# Substitutions at the interface of a minibinder and a group II intron maturase domain

## The starting design

The starting design is a helical minibinder of 70 residues that lies with its first two helices against a group II intron maturase-specific domain-containing protein from Eubacteriales. All structures and changes in binding described here come from computational prediction, with no laboratory measurement.

Target sequence: MHEKSYRRFKEKIREITNRNKGISMEYRLKRLNEITVGWINYFSIAKAKARIRSLEEWIRRRLRACIWKQWKKIKTKFINLKKLGVDKQKSWEYANTRKGYWRISKSPILQRTLTNTRLEKLGYKSISKRYQLIH

Starting binder sequence: DEEKEDFLLLDLKEAEENLESVIASGDEQELFDLISDADDLMNDFRRVGNREAFEAAERVKKRAQARLDQ

Here is the predicted structure of the unmutated complex.
């Protein structure tokens, strides 16, 4: 029962974080937060800390892929990487990457620029912090 | 571990879903991106030893390539 509910919860997260879904990042984060906050508040399971941490890493990677796709053009990717503190030469190198969204979302460059704090400032509500608050 | 493999399987399911939409549209850039993502999934499933999922990712890659070649 609980594992089936958890699997269904992960599916909802996957659907809303699909980078090909034609929605704004603002709407995506609103819906994601509604799904995750509701689930965390409803299911208080002891010893889920490691599971929640792994889930959050997966969510953040998917959000980074969504943001990368929304930048779309090489020039936009370059400008945004520079704004986030990447030097000019590396900003051009990464903006011109041939890596797919899956590979680039795991990359150190996106993890250092689209940081956990940055994602929270964009509106993502940390499920690990919510879990710790309630449990 | 099993949790990481489960996330890979969810990502594969999404790649399979996206394939149908991308094939219908024929968007060349989306086809290239999906091929690259399928390659990454194949590598990940090879490392965890899931042959069935590897072959499913390979089918995504092949179908996307076939559409691109049209």
């Amino acid at each position: 029962m609980h594992e089936k509910s958890y699997r269904r919860f992960k599916e909802k997260i996957r659907e809303i974080t699909n980078r090909n879904k034609g929605i704004s990042m603002e709407y995506r984060l609103k819906r994601l937060n509604e799904i995750t906050v509701g689930w965390i508040n409803y299911f208080s399971i002891a010893k889920a800390k490691a599971r929640i941490r792994s889930l959050e890493e997966w969510i953040r990677r998917r959000l980074r892929a969504c943001i990368w796709k929304q930048w779309k053009k090489i020039k936009t990717k370059f400008i945004n990487l520079k704004k986030l503190g990447v030097d000019k030469q590396k900003s051009w190198e990464y903006a011109n990457t041939r890596k797919g969204y899956w590979r680039i979302s795991k990359s150190p460059i996106l993890q250092r620029t689209l940081t956990n704090t940055r994602l929270e400032k964009l509106g993502y509500k940390s499920i690990s912090k919510r879990y710790q608050l309630i449990h | 571990d099993e949790e990481k493999e489960d996330f890979l399987l969810l990502d594969l399911k999404e790649a399979e879903e996206n394939l149908e939409s991308v094939i219908a549209s024929g968007d060349e850039q989306e086809l290239f991106d999906l091929i690259s993502d399928a390659d990454d999934l194949m590598n990940d499933f090879r490392r965890v030893g899931n042959r069935e999922a590897f072959e499913a990712a390979e089918r995504v890659k092949k179908r996307a390539q076939a559409r691109l070649d049209q």

Binder helix 1 sets F7 and L10 against target K10 and W58, with F7 also reaching target S54 and L55. Around them, acidic side chains meet a basic surface: binder E3 and D6 pair with target K10, D11 with target R61 and R62, and E14 and E17 with target R14. Helix 2 follows the target segment from G100 to R103, where binder D37 hydrogen-bonds to the backbone while forming a salt bridge with target R19.

Each mutant is made from the incumbent, the best design so far, and compared with it. Residues belong to the binder unless marked as the target's.

## Helix 2 beside the target's G100 loop

S36A+K62R is predicted to improve binding. Serine 36 hydrogen-bonds to the backbone of target G100, whereas alanine only grazes target R98 and G100, and neighbouring D37 now packs against that glycine. Position 62, on helix 3, has no lasting contact with the target as either residue. A closer fit to the loop may explain the gain, although neither substitution is tested alone. Both are carried forward in the new incumbent.

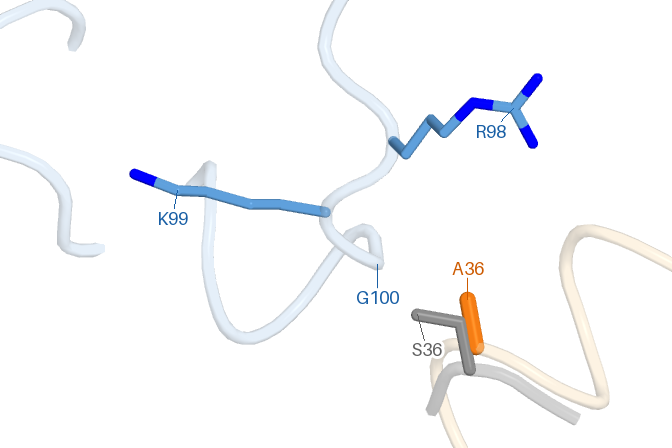
S36A beside target R98, K99 and G100, with the old side chain in gray, the new one in orange and target residues in blue. Each close-up shows one of several predicted models, with close polar atoms joined by dashes; the text goes by what most predictions agree on, which may be fewer bonds.

## Helix 1 and the charged rim

D11F+E14L is expected to be a much weaker binder. In the incumbent, D11 hydrogen-bonds to target W58, pairs with target R62 and rests on target W102, while E14 bridges target R14 and R62. The mutant cannot be placed reliably on the target, so its contacts are unknown. Hydrophobic side chains plausibly leave these arginines short of countercharge, but the share of each substitution is unresolved.

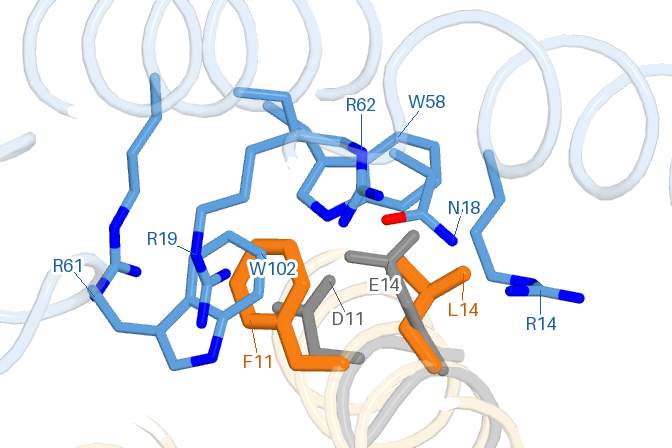
D11F+E14L laid onto the earlier design's pose, with target R14, N18, R19, W58, R61, R62 and W102.

For K13H+E30T, the predicted effect is negative. K13 forms a salt bridge with target E11 despite lying near the like charge of target R14, and histidine hardly reaches either. On helix 2, threonine gives up the faint contact of E30 with target K69. The hydrogen bond between binder N18 and target N18 also disappears. Histidine is shorter than lysine and mostly neutral, so the missing salt bridge is a possible cause.

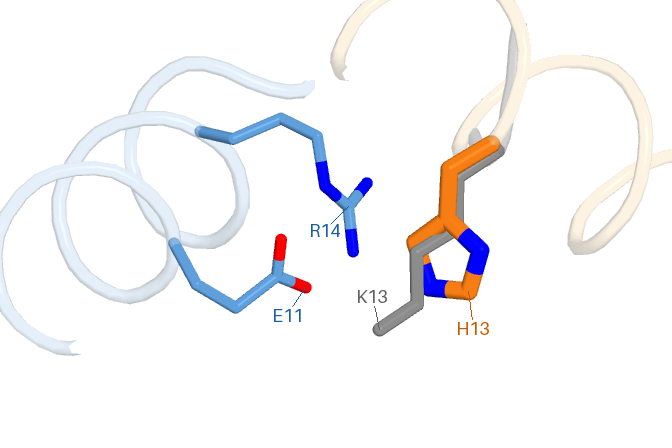
K13H with target E11 and R14.

F7A+E17F is predicted to destabilize the complex severely. Alanine removes the ring that lies against target K10, S54, L55 and W58, and phenylalanine removes the charge that pairs E17 with target R14. No dependable binding arrangement emerges. An unfilled hydrophobic site at position 7 is a reasonable explanation, though the change at 17 may contribute.

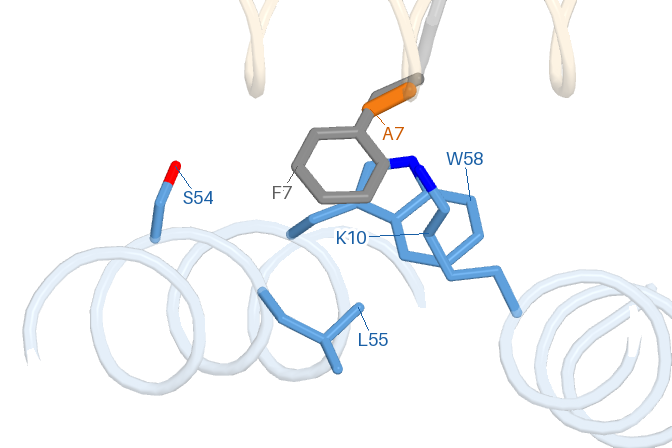
F7A with target K10, S54, L55 and W58.

F7W+E30D is predicted to impair binding greatly. Tryptophan keeps the packing partners of phenylalanine and adds a hydrogen bond to target S54, while D30 forms a salt bridge with target K69, which E30 only brushes. These apparently favorable contacts do not explain the result. The larger indole may be awkward to accommodate.

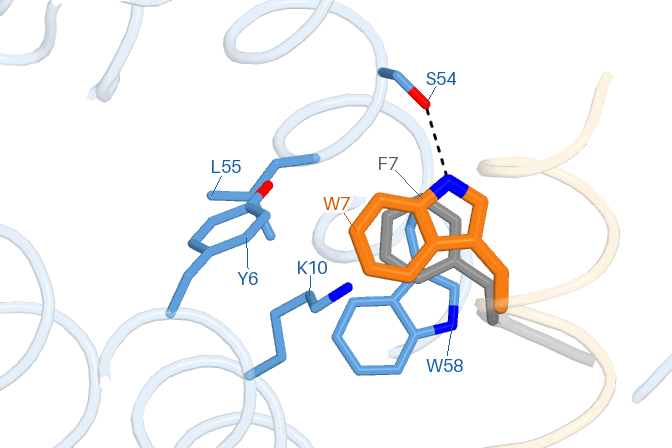
F7W with target Y6, K10, S54, L55 and W58.

The single substitution E3G is expected to give a weaker binder. Near the start of helix 1, glutamate hydrogen-bonds to target Y6 and pairs with target K10, and glycine maintains no contact in its place. The loss belongs to this position alone. It probably reflects the missing polar interactions, perhaps compounded by glycine's low helix propensity.

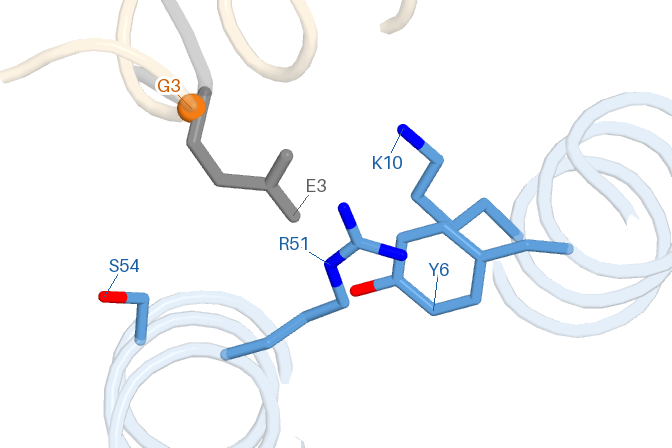
E3G with target Y6, K10, R51 and S54.

The predicted effect of F7W+E17K is strongly negative. Tryptophan again hydrogen-bonds to target S54. The charge reversal at 17 exchanges partners: glutamate is attracted to target R14 and repelled by target E11, and lysine experiences the opposite. D37 also stops packing against target G100. Because F7W accompanies a large predicted loss with two different companions, its bulk is the likelier problem.

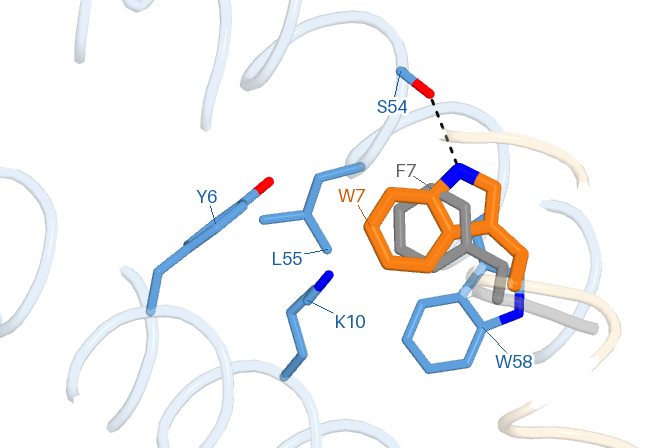
F7W among target Y6, K10, S54, L55 and W58.

## The two helices around target W58 and W102

L10F+D33S leaves predicted binding essentially unchanged. Phenylalanine retains leucine's contacts with target K10, R14 and W58 and extends to target R7 and E11. Serine still touches target Y101 but lacks the hydrogen bond made by D33, and E30 now bonds to that tyrosine. Salt bridges appear from D6 to target R7 and from D11 to target R61. The added contacts bring no net advantage, and the incumbent stays.

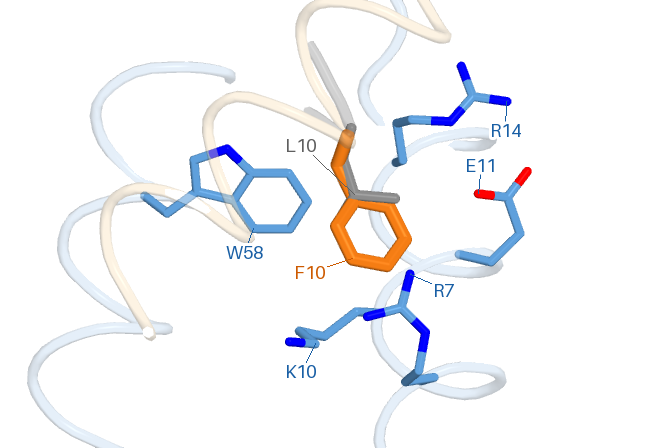
L10F with target R7, K10, E11, R14 and W58.

L10V+D37A is expected to be a far weaker binder. The shorter valine no longer reaches target K10. Alanine rests on target W102 but cannot reproduce aspartate's salt bridge to target R19 or its hydrogen bonds to the backbone of target Y101 and W102. Elsewhere, E14 trades target R14 for R19, and E3 and D39 pair with target R51 and R103, respectively. These new pairs apparently cannot offset the reduced packing and lost backbone bonds.

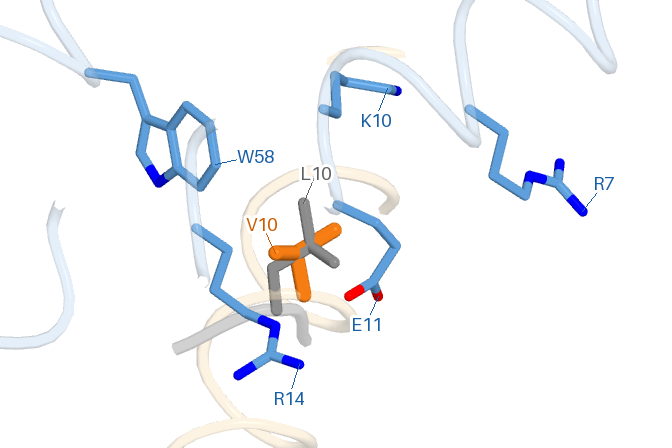
L10V with target R7, K10, E11, R14 and W58.

F7A+E14V is predicted to impair binding sharply. It removes both the aromatic packing at position 7 and the carboxylate that links E14 to target R14 and R62, and the modelled placement is too uncertain to assign new contacts. The same happens with the other F7A mutant, suggesting that position 7 needs more than a methyl group.

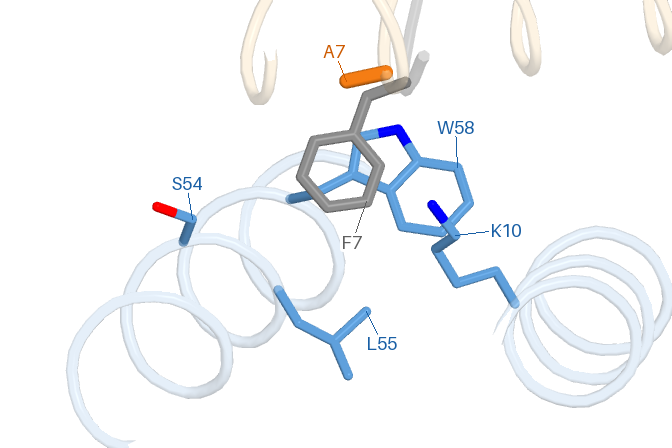
F7A laid onto the earlier design's pose, with target K10, S54, L55 and W58.

With E17D+D40Y, the predicted effect is neutral. Aspartate preserves the salt bridge from position 17 to target R14, and tyrosine extends the packing at position 40 from target R103 to W102. E14 gains a pairing with target R19, while K13 loses its own with target E11. Gains and losses may cancel, and neither substitution is retained.

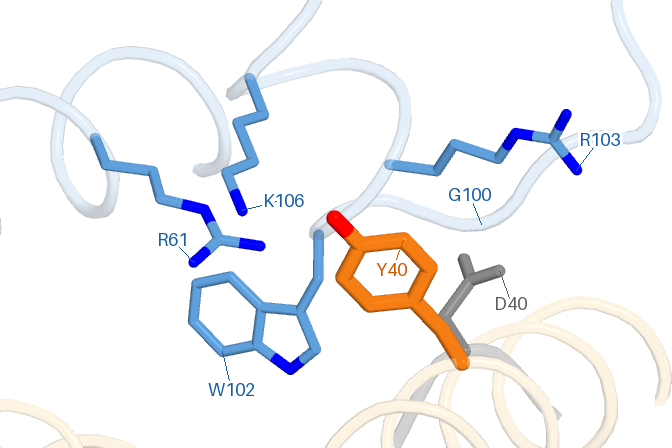
D40Y with target R61, G100, W102, R103 and K106.

E14N+L41V is predicted to destabilize the complex. Asparagine replaces the salt bridges to target R14 and R62 with hydrogen bonds, and valine withdraws the light touch of L41 on target W102. Either the lost charge or the shorter, β-branched side chain in helix 2 could be responsible.

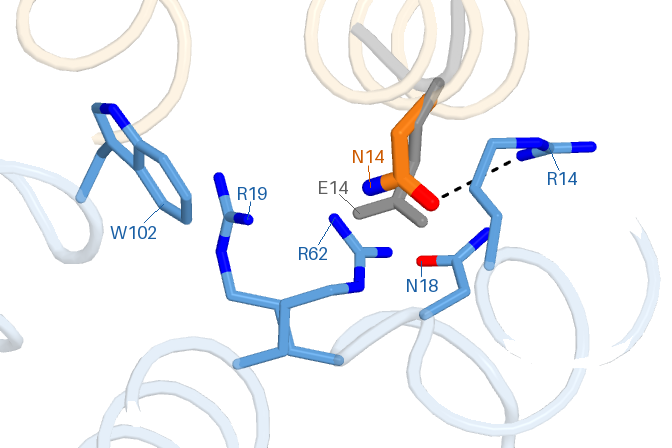
E14N with target R14, N18, R19, R62 and W102.

F7L+N18F is expected to be a stronger binder. Leucine keeps the packing on target S54, L55 and W58 but leaves target K10. F18 lies against target N20, as asparagine does, without the hydrogen bond to target N18. E3 now packs against target R51 and D11 against target W58, although D33 loses its hydrogen bond to target Y101. Leucine may let helix 1 settle more closely, but the benefit cannot be assigned to either substitution. The double mutant becomes the incumbent.

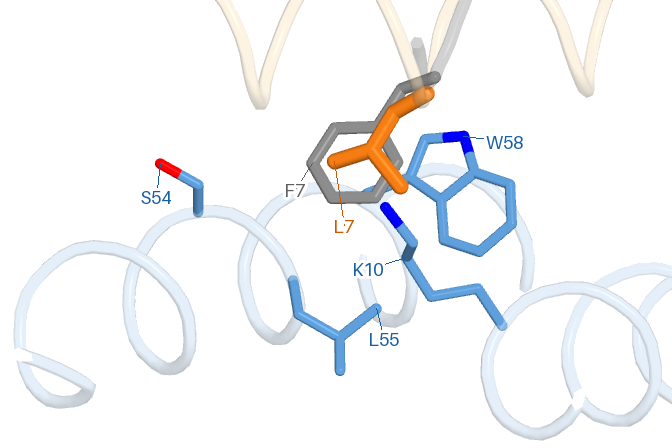
F7L with target K10, S54, L55 and W58.

L7Y+D37H has a large negative predicted effect. Tyrosine reaches target K10 and hydrogen-bonds to target Y6, against which E3 no longer packs. Histidine makes a hydrogen bond to target R19 in place of the salt bridge and loses the bonds to the backbone of target Y101 and W102. D44 also parts from target K106. Scattered new packing, including F32 on target R98, seems unable to compensate for a bulky ring at 7, the missing carboxylate at 37, or both.

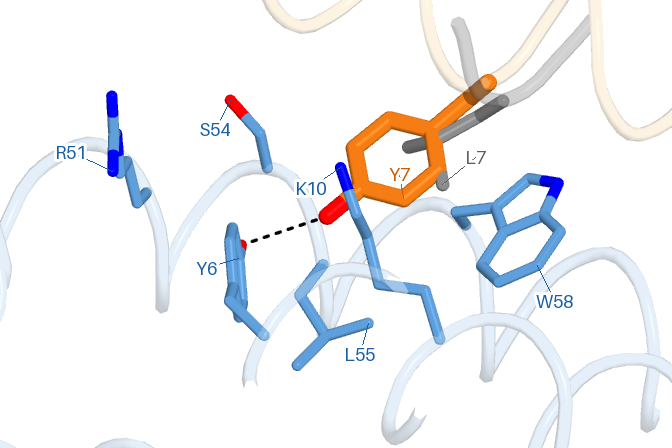
L7Y with target Y6, K10, R51, S54, L55 and W58.

L7F+D37F is predicted to impair binding. The restored F7 regains target K10, while the packing of E3 on target R51 and of D11 on target W58 disappears, consistent with leucine enabling those contacts. F37 lies against target R19 and W102 but cannot accept the backbone hydrogen bonds. D33 takes over the pairing with target R19, which hints that a nearby charge is an incomplete replacement for D37, although the reversion at 7 confounds the comparison.

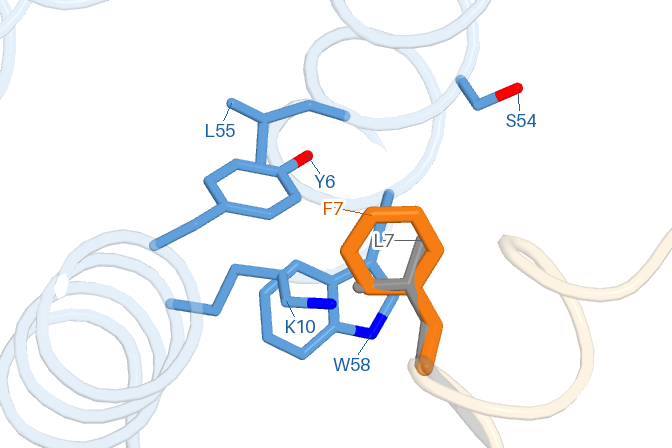
L7F with target Y6, K10, S54, L55 and W58.

## Acidic side chains along the target's basic surface

E14G is expected to bind about as well as the incumbent and is not carried forward. Glycine gives up the salt bridges to target R14 and R62 and the packing on target N18, keeping only marginal contact with target R14, while E3 gains a salt bridge to target R51. E14 thus appears dispensable in this background. The earlier losses involving position 14 may owe more to the accompanying substitutions, or to the particular side chains introduced, than to removal of its charge.

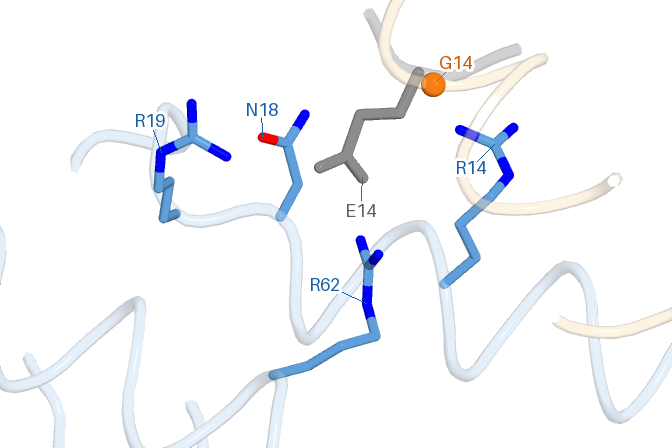
E14G with target R14, N18, R19 and R62.

D44E is predicted to stabilize the complex. On helix 2, aspartate pairs with target K106, whereas glutamate instead packs against target W102. D37 ceases to pack on that tryptophan but keeps its backbone hydrogen bonds, and the backbone of L7 gains a hydrogen bond to target W58. The extra methylene probably helps the side chain reach the indole, and glutamate's higher helix propensity may also contribute. This substitution joins the incumbent.

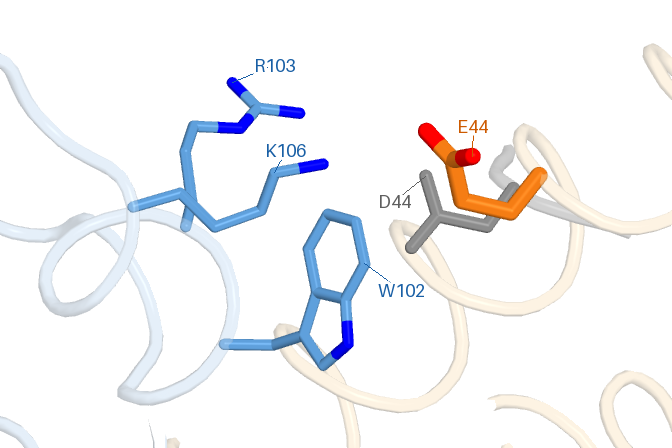
D44E with target W102, R103 and K106.

For D33E+D37G, the predicted effect is negative. E33 adds target G100 to the existing contact with target Y101. G37 scarcely meets target W102 and loses both the salt bridge to target R19 and the bonds to the target backbone. As with the other replacements of D37, loss of this polar anchor is a likely cause, and glycine may also loosen the helix.

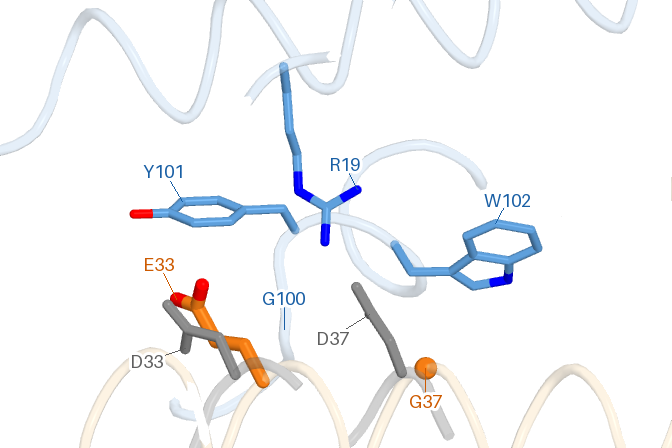
D33E+D37G with target R19, G100, Y101 and W102.

## The interface as a whole

The best design overall is F7L+N18F+S36A+D44E+K62R. It is expected to be a much stronger binder than the starting design, and its interface is predicted with confidence.

Final binder sequence: DEEKEDLLLLDLKEAEEFLESVIASGDEQELFDLIADADDLMNEFRRVGNREAFEAAERVKRRAQARLDQ

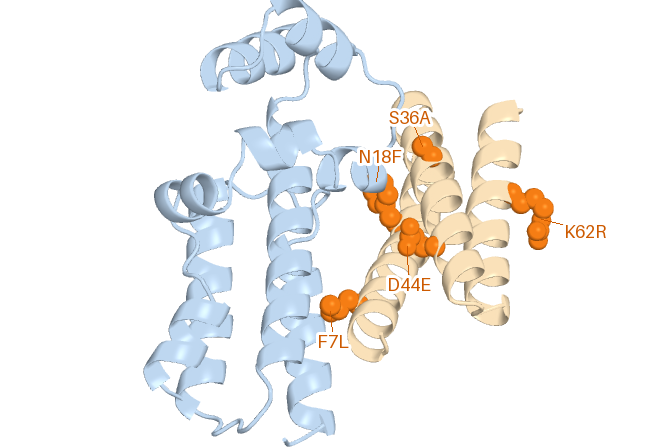
The whole final complex, with the target in pale blue, the binder in pale orange and the side chains that differ from the start as orange spheres.

The predictions favor a binder that covers target W58 and W102 with moderately sized side chains and surrounds them with acidic groups. On helix 1, the preferred combination is leucine at 7 with phenylalanine at 18. Position 10 suits leucine and appears to tolerate phenylalanine. Glutamate at 3, facing target Y6 and K10, is supported by a single substitution, whereas the case for D11 and K13 rests on double mutants. Position 17 seems to accept either acid, and E14 matters less than its contacts suggest.

On helix 2, the predictions favor aspartate at 37, whose carboxylate engages both target R19 and the backbone of target Y101 and W102. Every mutant lacking it fares worse, though each carries a second substitution. Glutamate is preferred to aspartate at 44, where it joins L8, D11, D40 and L41 around target W102, and alanine at 36 is favored together with R62. The changes to avoid, on this computed evidence, are alanine, tryptophan or tyrosine at 7, glycine at 3, hydrophobic replacement of D11 and E14 together, and removal of the carboxylate at 37.